Mutating a minibinder against a Persicobacter nucleoside hydrolase

The surface this binder covers on its target, a nucleoside hydrolase from Persicobacter, consists mostly of loops. They present tryptophan and tyrosine rings beside a helical stretch bearing acidic side chains. The binder, a 64-residue minibinder, lays two helices across this surface.

Target sequence: MKARLIFLWAMVFISPAFGQGRFIIDADTGNEMDDLFAIVRMLVDPNTEVIALNSAHYNNAQITADSIWNENPVTEFNTVKVSQDYNEQLLEGLQMMDIPHPIGANRFLGYTWGYYPGAKLPQSPASDLIISEAKKLADGQRLNIAILGACTNVAAAIAKDTTIADKLNIYMLGAEFNVHTNVWNKNSFNVQNDLNAFDYLMDNEQIQLTIMPGAVIKAFKYKKSVIQPKLYAYHHPTTDLLANIWDDINAAEYRVMWDLGLTAALIRPELATIEERPAPPENKRKTVGVFVDIDMPEMQKDFWESLDQYFKKHQNDHQ

Starting binder sequence: MFTKEQLRTIYRMAYFIYYFGNSEKYSEDYKELIKYLKDELGINSDEEIDEFIDFLKKEYDKLK

The predicted pose of the binder on its target:
Amino acid sequence: MKARLIFLWAMVFISPAFGQGRFIIDADTGNEMDDLFAIVRMLVDPNTEVIALNSAHYNNAQITADSIWNENPVTEFNTVKVSQDYNEQLLEGLQMMDIPHPIGANRFLGYTWGYYPGAKLPQSPASDLIISEAKKLADGQRLNIAILGACTNVAAAIAKDTTIADKLNIYMLGAEFNVHTNVWNKNSFNVQNDLNAFDYLMDNEQIQLTIMPGAVIKAFKYKKSVIQPKLYAYHHPTTDLLANIWDDINAAEYRVMWDLGLTAALIRPELATIEERPAPPENKRKTVGVFVDIDMPEMQKDFWESLDQYFKKHQNDHQ
Amino acid sequence: MFTKEQLRTIYRMAYFIYYFGNSEKYSEDYKELIKYLKDELGINSDEEIDEFIDFLKKEYDKLK
Repeated sequence: MKARLIFLWAMVFISPAFGQGRFIIDADTGNEMDDLFAIVRMLVDPNTEVIALNSAHYNNAQITADSIWNENPVTEFNTVKVSQDYNEQLLEGLQMMDIPHPIGANRFLGYTWGYYPGAKLPQSPASDLIISEAKKLADGQRLNIAILGACTNVAAAIAKDTTIADKLNIYMLGAEFNVHTNVWNKNSFNVQNDLNAFDYLMDNEQIQLTIMPGAVIKAFKYKKSVIQPKLYAYHHPTTDLLANIWDDINAAEYRVMWDLGLTAALIRPELATIEERPAPPENKRKTVGVFVDIDMPEMQKDFWESLDQYFKKHQNDHQ
Repeated sequence: MFTKEQLRTIYRMAYFIYYFGNSEKYSEDYKELIKYLKDELGINSDEEIDEFIDFLKKEYDKLK
């Protein structure tokens, strides 16, 4: 009797304490290439559940205003469709099409000049899924969302149904932050693709919000000539997609793995340090979680170890 | 007195007006900007709106 109880307690402490995460991934997949790597890392992890893979746009206010000013009737590009197509390719290659993959909004929150309460909201199946998943939770639980791109789908979901705000735990790559001075700079690609949505999240203190600044992760790079052959050696359509994307988007020899750093830290929290730091002074929030440091050498290895483990397991299953 | 959110919005309006103010008749966003000035900021007459827009253009030009 004692030995069985000790066994059960050990299994409970080991298994659910690490890798218990259930995540929605909300990604502007294919805007850059690192988001494909980040998504694969989480999809193949045996201890992490991906509840849904949402597509996000990368249409920003500047591009929209330029189109209007030039009297071009095409005021929005269909960038969310690009993200949707890559999400579906990743899921199909891994035979995971049963994971919900709703399309997101194709436009930032509000207007090119700002957002205010009562402004028209973009509608999307991705925002509707966020609402429905949040409402399934028991009191005191939170839905984990990893935002790899613009915040639009999440912000629109909360603005549509404000009762979900205290049910969300948001991690995002965005905004520059100096860990020594506590100085913020919102001039980053993800934030600028929907600054209105970013400010909406940063202003809402009911949301648990944690930011990975670009400066903390910018040293995490892969080299095309090194990693392309490694990816092709798996002989798998998904790793071929990860290898081919370097050529398809004409990527440089070195690429920062921005989003991969975030998902690696979410899967393996010991690879990063989170601190509560002062929020931007123009936002309502007093403090926000910030990833202030990473174990970059271990992150470099983590992706490959996860792929090796995944493909070894599936070959041994004689599928 | 403007709130933090209103001041943030006013700064972004100044950017938008400075670079794109001449395209206003083709933009839903510009129409909603005018509505915001009236409904949220209390800038109601066409003369007040024109004066406020001119003020924002001038102030943004000093900052850039």

All structures and binding effects described here are computed predictions, not laboratory measurements. Each trial mutates the baseline, meaning the best binder so far, and is compared with it.

Trial 1. R8L replaces an arginine on the binder's first helix that forms salt bridges with target D199 and D203 and a hydrogen bond to the backbone of target E282. Following this mutation, the binder is predicted to bind far more weakly, so the baseline stays. No reliable bound arrangement emerges, probably because leucine offers these acidic partners neither charge nor hydrogen bonds.

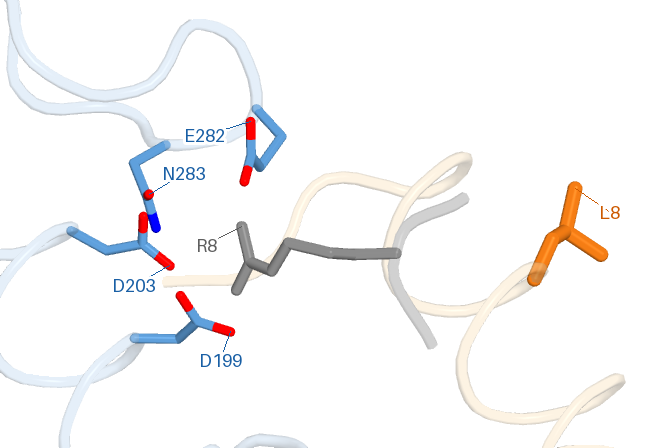
R8L overlaid on the baseline's pose, with the old side chain gray, the new one orange and target D199, D203 and E282 blue. Throughout, dashed lines are the polar contacts of just the one model drawn; the text counts only contacts that most of the models share.

Trial 2. K35L changes a lysine on the binder's second helix that only grazes target Y116. The binder carrying it is predicted to fall far short of the baseline and is set aside. The model cannot place it with confidence, a result that so marginal a contact does not explain.

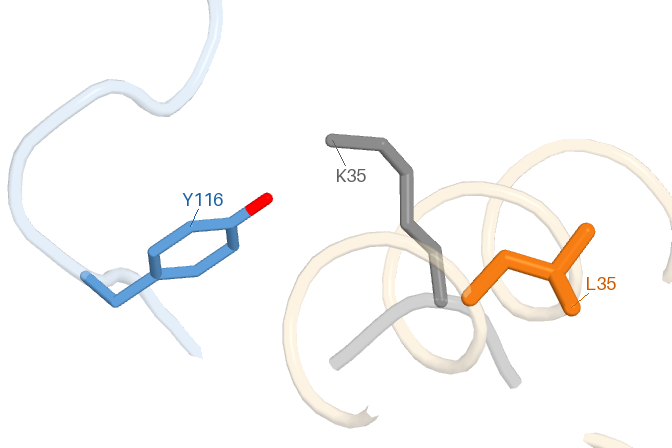
K35L overlaid on the baseline's pose, with target Y116.

Trial 3. E5K reverses the charge of a first-helix glutamate that pairs with target K284 but also lies near the acidic target D203. The predicted consequence is much worse binding, and E5 stays. The variant has no dependable pose, suggesting that attraction to target K284 matters more than relief from the neighboring negative charge.

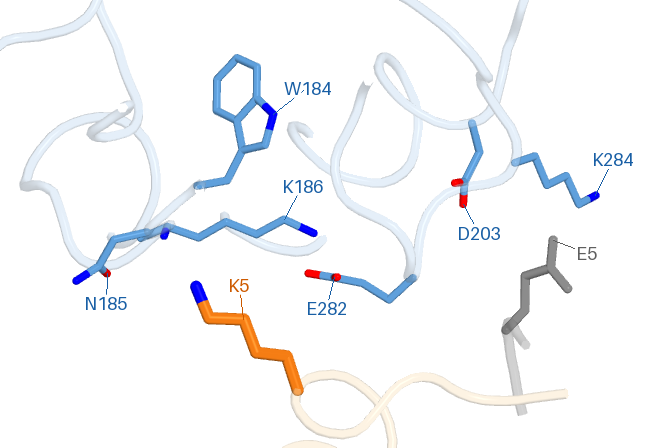
E5K overlaid on the baseline's pose, with target K186, D203 and K284.

Trial 4. E40L puts leucine in place of a second-helix glutamate resting against target Y116. Relative to the baseline, it makes the modelled interaction far weaker and is dropped. No convincing complex forms in the model. Leucine might seem suited to an aromatic neighbor, so the contact alone does not account for the loss.

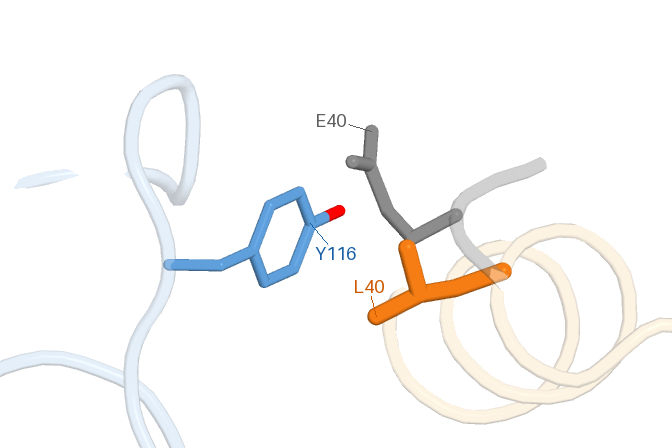
E40L overlaid on the baseline's pose, with target Y116.

Trial 5. R8G removes the binder side chain that bridges target D199 and D203. What this does to predicted binding is reduce it sharply, and the baseline stands. The binder's placement becomes uncertain. Glycine can destabilize a helix, but helix-friendly leucine also fares badly here, so losing arginine's interactions is the likelier shared cause.

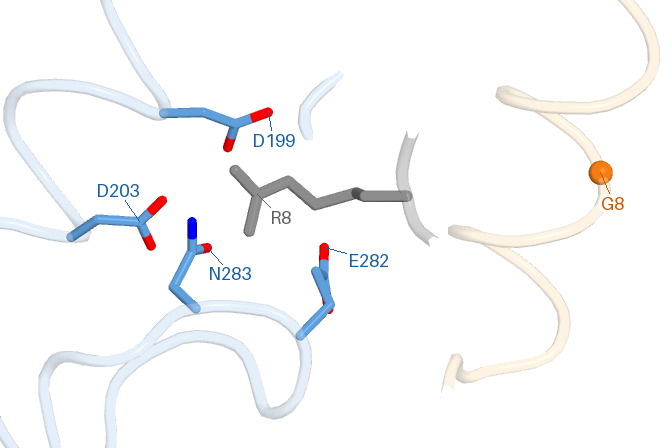
R8G overlaid on the baseline's pose, with target D199, D203 and E282.

Trial 6. R8W/F20Y exchanges the same arginine for tryptophan and adds a hydroxyl to a first-helix phenylalanine lying against target D66 and W69. Given these mutations, the model expects greatly diminished binding, and neither is kept. It finds no trustworthy pose. Losing R8 could be explanation enough, so little can be concluded about F20Y.

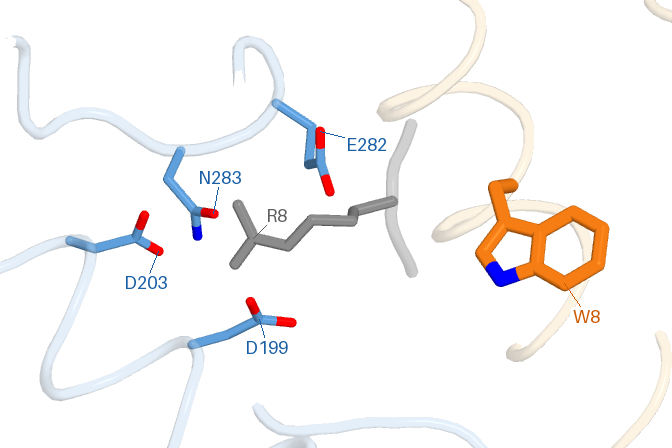
R8W overlaid on the baseline's pose, with target D199, D203 and E282.

Trial 7. E5Q/F20W neutralizes the binder glutamate paired with target K284 and enlarges the ring beside target D66 and W69. Following these mutations, predicted binding is far weaker, and the baseline is unchanged. The binder shifts: its Q5 meets target E282, its W20 lies against target I68 and W69, and its Y26 also reaches that isoleucine. The new packing may not repay the lost salt bridge, although either mutation could be responsible.

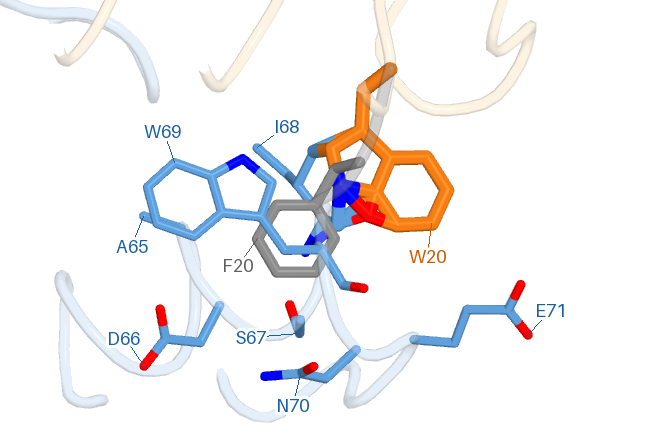
F20W, with target D66, I68 and W69.

Trial 8. L33M alters a second-helix leucine that sits against target W113. The binder carrying it is predicted to outperform the baseline and becomes the new one. M33 still touches target W113, but the pose moves, bringing binder Y26 against target T112 and breaking the hydrogen bond from binder E32 to target Y111. Methionine is longer and more flexible than leucine, which may let it fit the broad tryptophan ring better.

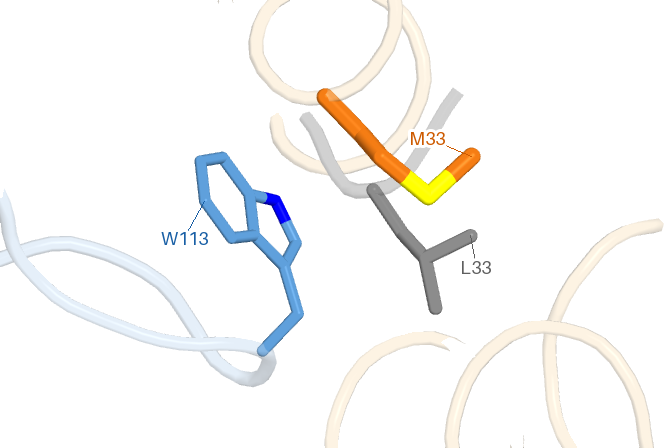
L33M, with target W113.

Trial 9. T9I/F20Y changes a first-helix threonine touching target W113, along with the phenylalanine, which has no consistent target contact in the current baseline. The consequence is that predicted binding improves, and both mutations join M33 in the baseline. Binder I9 rests on target W113, and binder Y20 hydrogen-bonds to the backbone of target Q62, while binder R8 now lies near the like-charged target K186. A more hydrophobic partner for the tryptophan and a new polar anchor could each help, but their contributions are not separated.

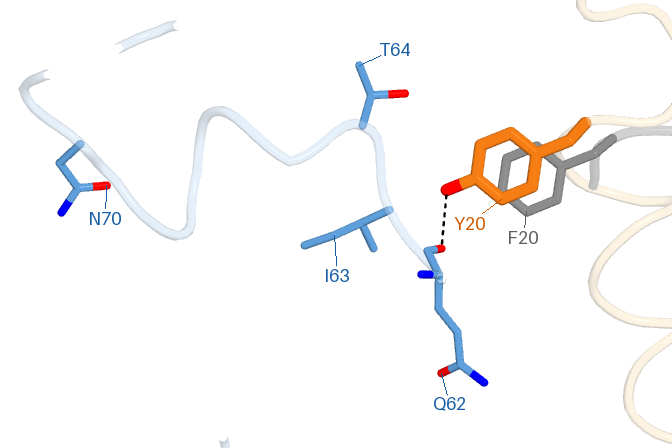
F20Y, with target Q62, I63 and T64.

Trial 10. M13I/Y36V places beta-branched residues at first-helix M13, which touches target W113, and second-helix Y36, which touches target W113 and Y116. Relative to the baseline, the pair makes the computed interaction weaker and is not retained. Both new residues keep those partners, but the binder shifts, gaining packing against target W69 while losing its E5 salt bridge and the hydrogen bond from its R12 to the backbone of target T112. The shorter side chains may cover the aromatic rings less well.

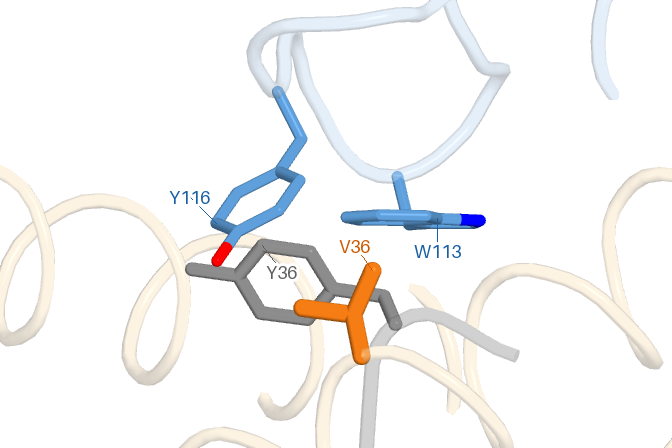
Y36V, with target W113 and Y116.

Trial 11. M33D/E40A changes the second-helix residues lying against target W113 and Y116, respectively. What this variant does to predicted binding is reduce it severely, so the baseline holds. No reliable pose is found. Burying aspartate's charge against tryptophan is probably costly, though the loss of E40 may contribute too.

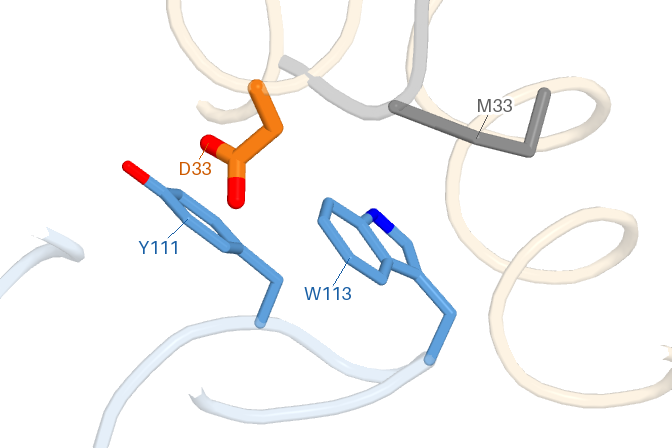
M33D overlaid on the baseline's pose, with target Y111 and W113.

Trial 12. M13L/Y15F replaces a first-helix methionine touching target W113 and a tyrosine that now only brushes target Q62 and I63. Given this pair, the model expects essentially unaltered binding, and the baseline is kept. Binder L13 maintains the tryptophan contact, F15 has no lasting partner, and binder F16 loses touch with target T112. Leucine seems an adequate substitute, and the hydroxyl at position 15 appears dispensable.

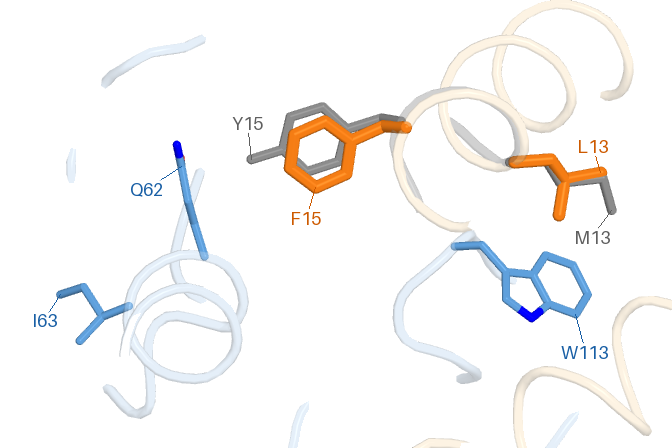
M13L/Y15F, with target Q62, I63 and W113.

Trial 13. F16Y/Y20F adds a hydroxyl to the first-helix ring against target T112 and W113 and removes the one bonded to the backbone of target Q62. Following this swap, the binder is predicted to bind more weakly, and the baseline stays. Y16 keeps the same neighbors, while F20 rests against target Q62 and A65 without the hydrogen bond. The binder gains packing on target E282 and W69, but its Y26 leaves target T112. The result fits a useful hydroxyl at position 20, though an unwelcome one at 16 is also possible.

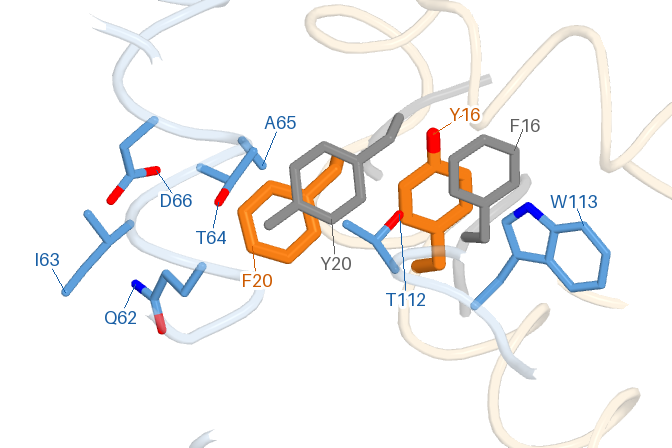
F16Y/Y20F, with target Q62, A65, T112 and W113.

Trial 14. E5T/E40F replaces the binder glutamates that pair with target K284 and lean on target Y116. The binder carrying both mutations is predicted to underperform the baseline by a wide margin and is discarded. In a shifted pose, T5 hydrogen-bonds to target D203, F40 finds no stable partner, and binder Y26 and D29 lose packing against target T112. New contacts from binder K4 and F16 apparently cannot compensate, in keeping with the earlier single mutations at each glutamate.

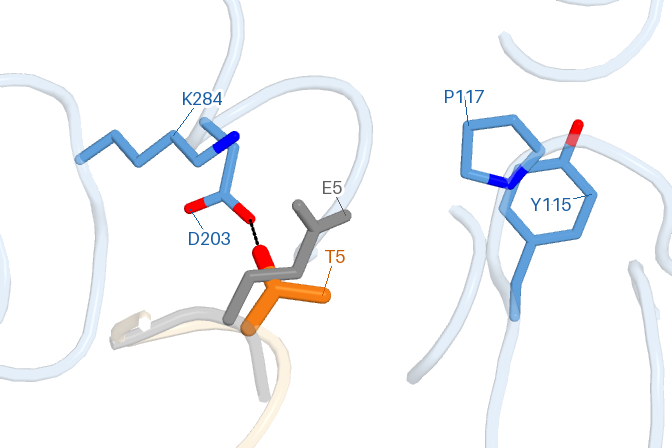
E5T, with target D203 and K284.

Trial 15. R8K/I9Q substitutes lysine for the arginine bridging target D199 and D203, and glutamine for the isoleucine on target W113. The predicted consequence is much poorer binding, so neither is adopted. K8 keeps the salt bridge to target D203 but loses the one to D199 and the backbone hydrogen bond to E282. Q9 trades the tryptophan for a hydrogen bond to the backbone of target Y115, and binder E40 leaves target Y116. Lysine probably cannot reproduce arginine's forked reach, but the lost hydrophobic packing could matter as much.

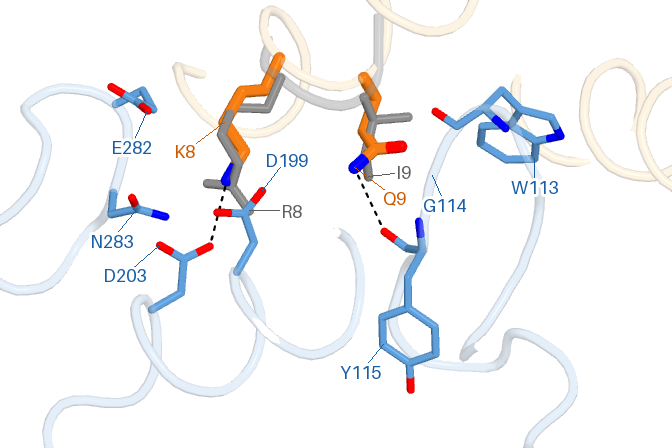
R8K/I9Q, with target W113, Y115, D199, D203 and E282.

The best design overall carries T9I/F20Y/L33M. It has a confidently modelled interface and is predicted to bind far better than the starting binder.

Final binder sequence: MFTKEQLRIIYRMAYFIYYYGNSEKYSEDYKEMIKYLKDELGINSDEEIDEFIDFLKKEYDKLK

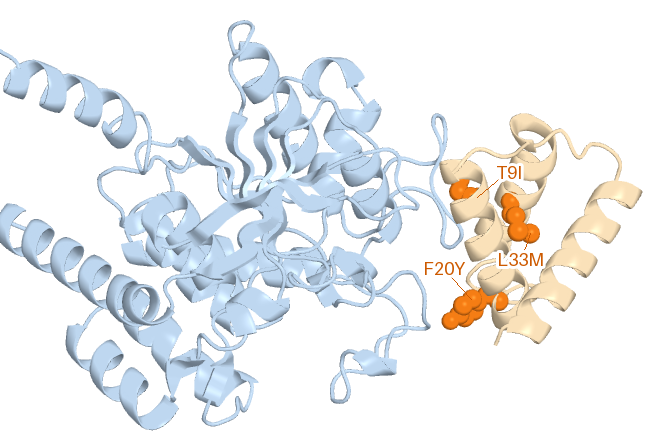
The whole final complex, with the target pale blue, the binder pale orange and the T9I/F20Y/L33M side chains as orange spheres.

The predictions favor a binder that surrounds target W113 with hydrophobic and aromatic side chains, here I9, M13, F16, M33 and Y36. Methionine at 33 is the only gain shown by a single mutation, and leucine appears acceptable at 13. Nearby, binder D29 hydrogen-bonds to target T112, and binder R12 to target T112 and N196. Tyrosine at binder position 20 reaches the backbone of target Q62 and is favored together with isoleucine at 9.

At the charged part of the site, the predictions favor arginine at binder position 8, facing target D199 and D203, and glutamate at 5, facing target K284. They also favor keeping binder K35 and E40, although the modest contacts of these residues do not show why. They argue against exchanging R8, K35 or E40 for nonpolar residues and against reversing the charge of E5. Less certainly, since those mutations come in pairs, they argue against short or polar replacements for the hydrophobic side chains around target W113.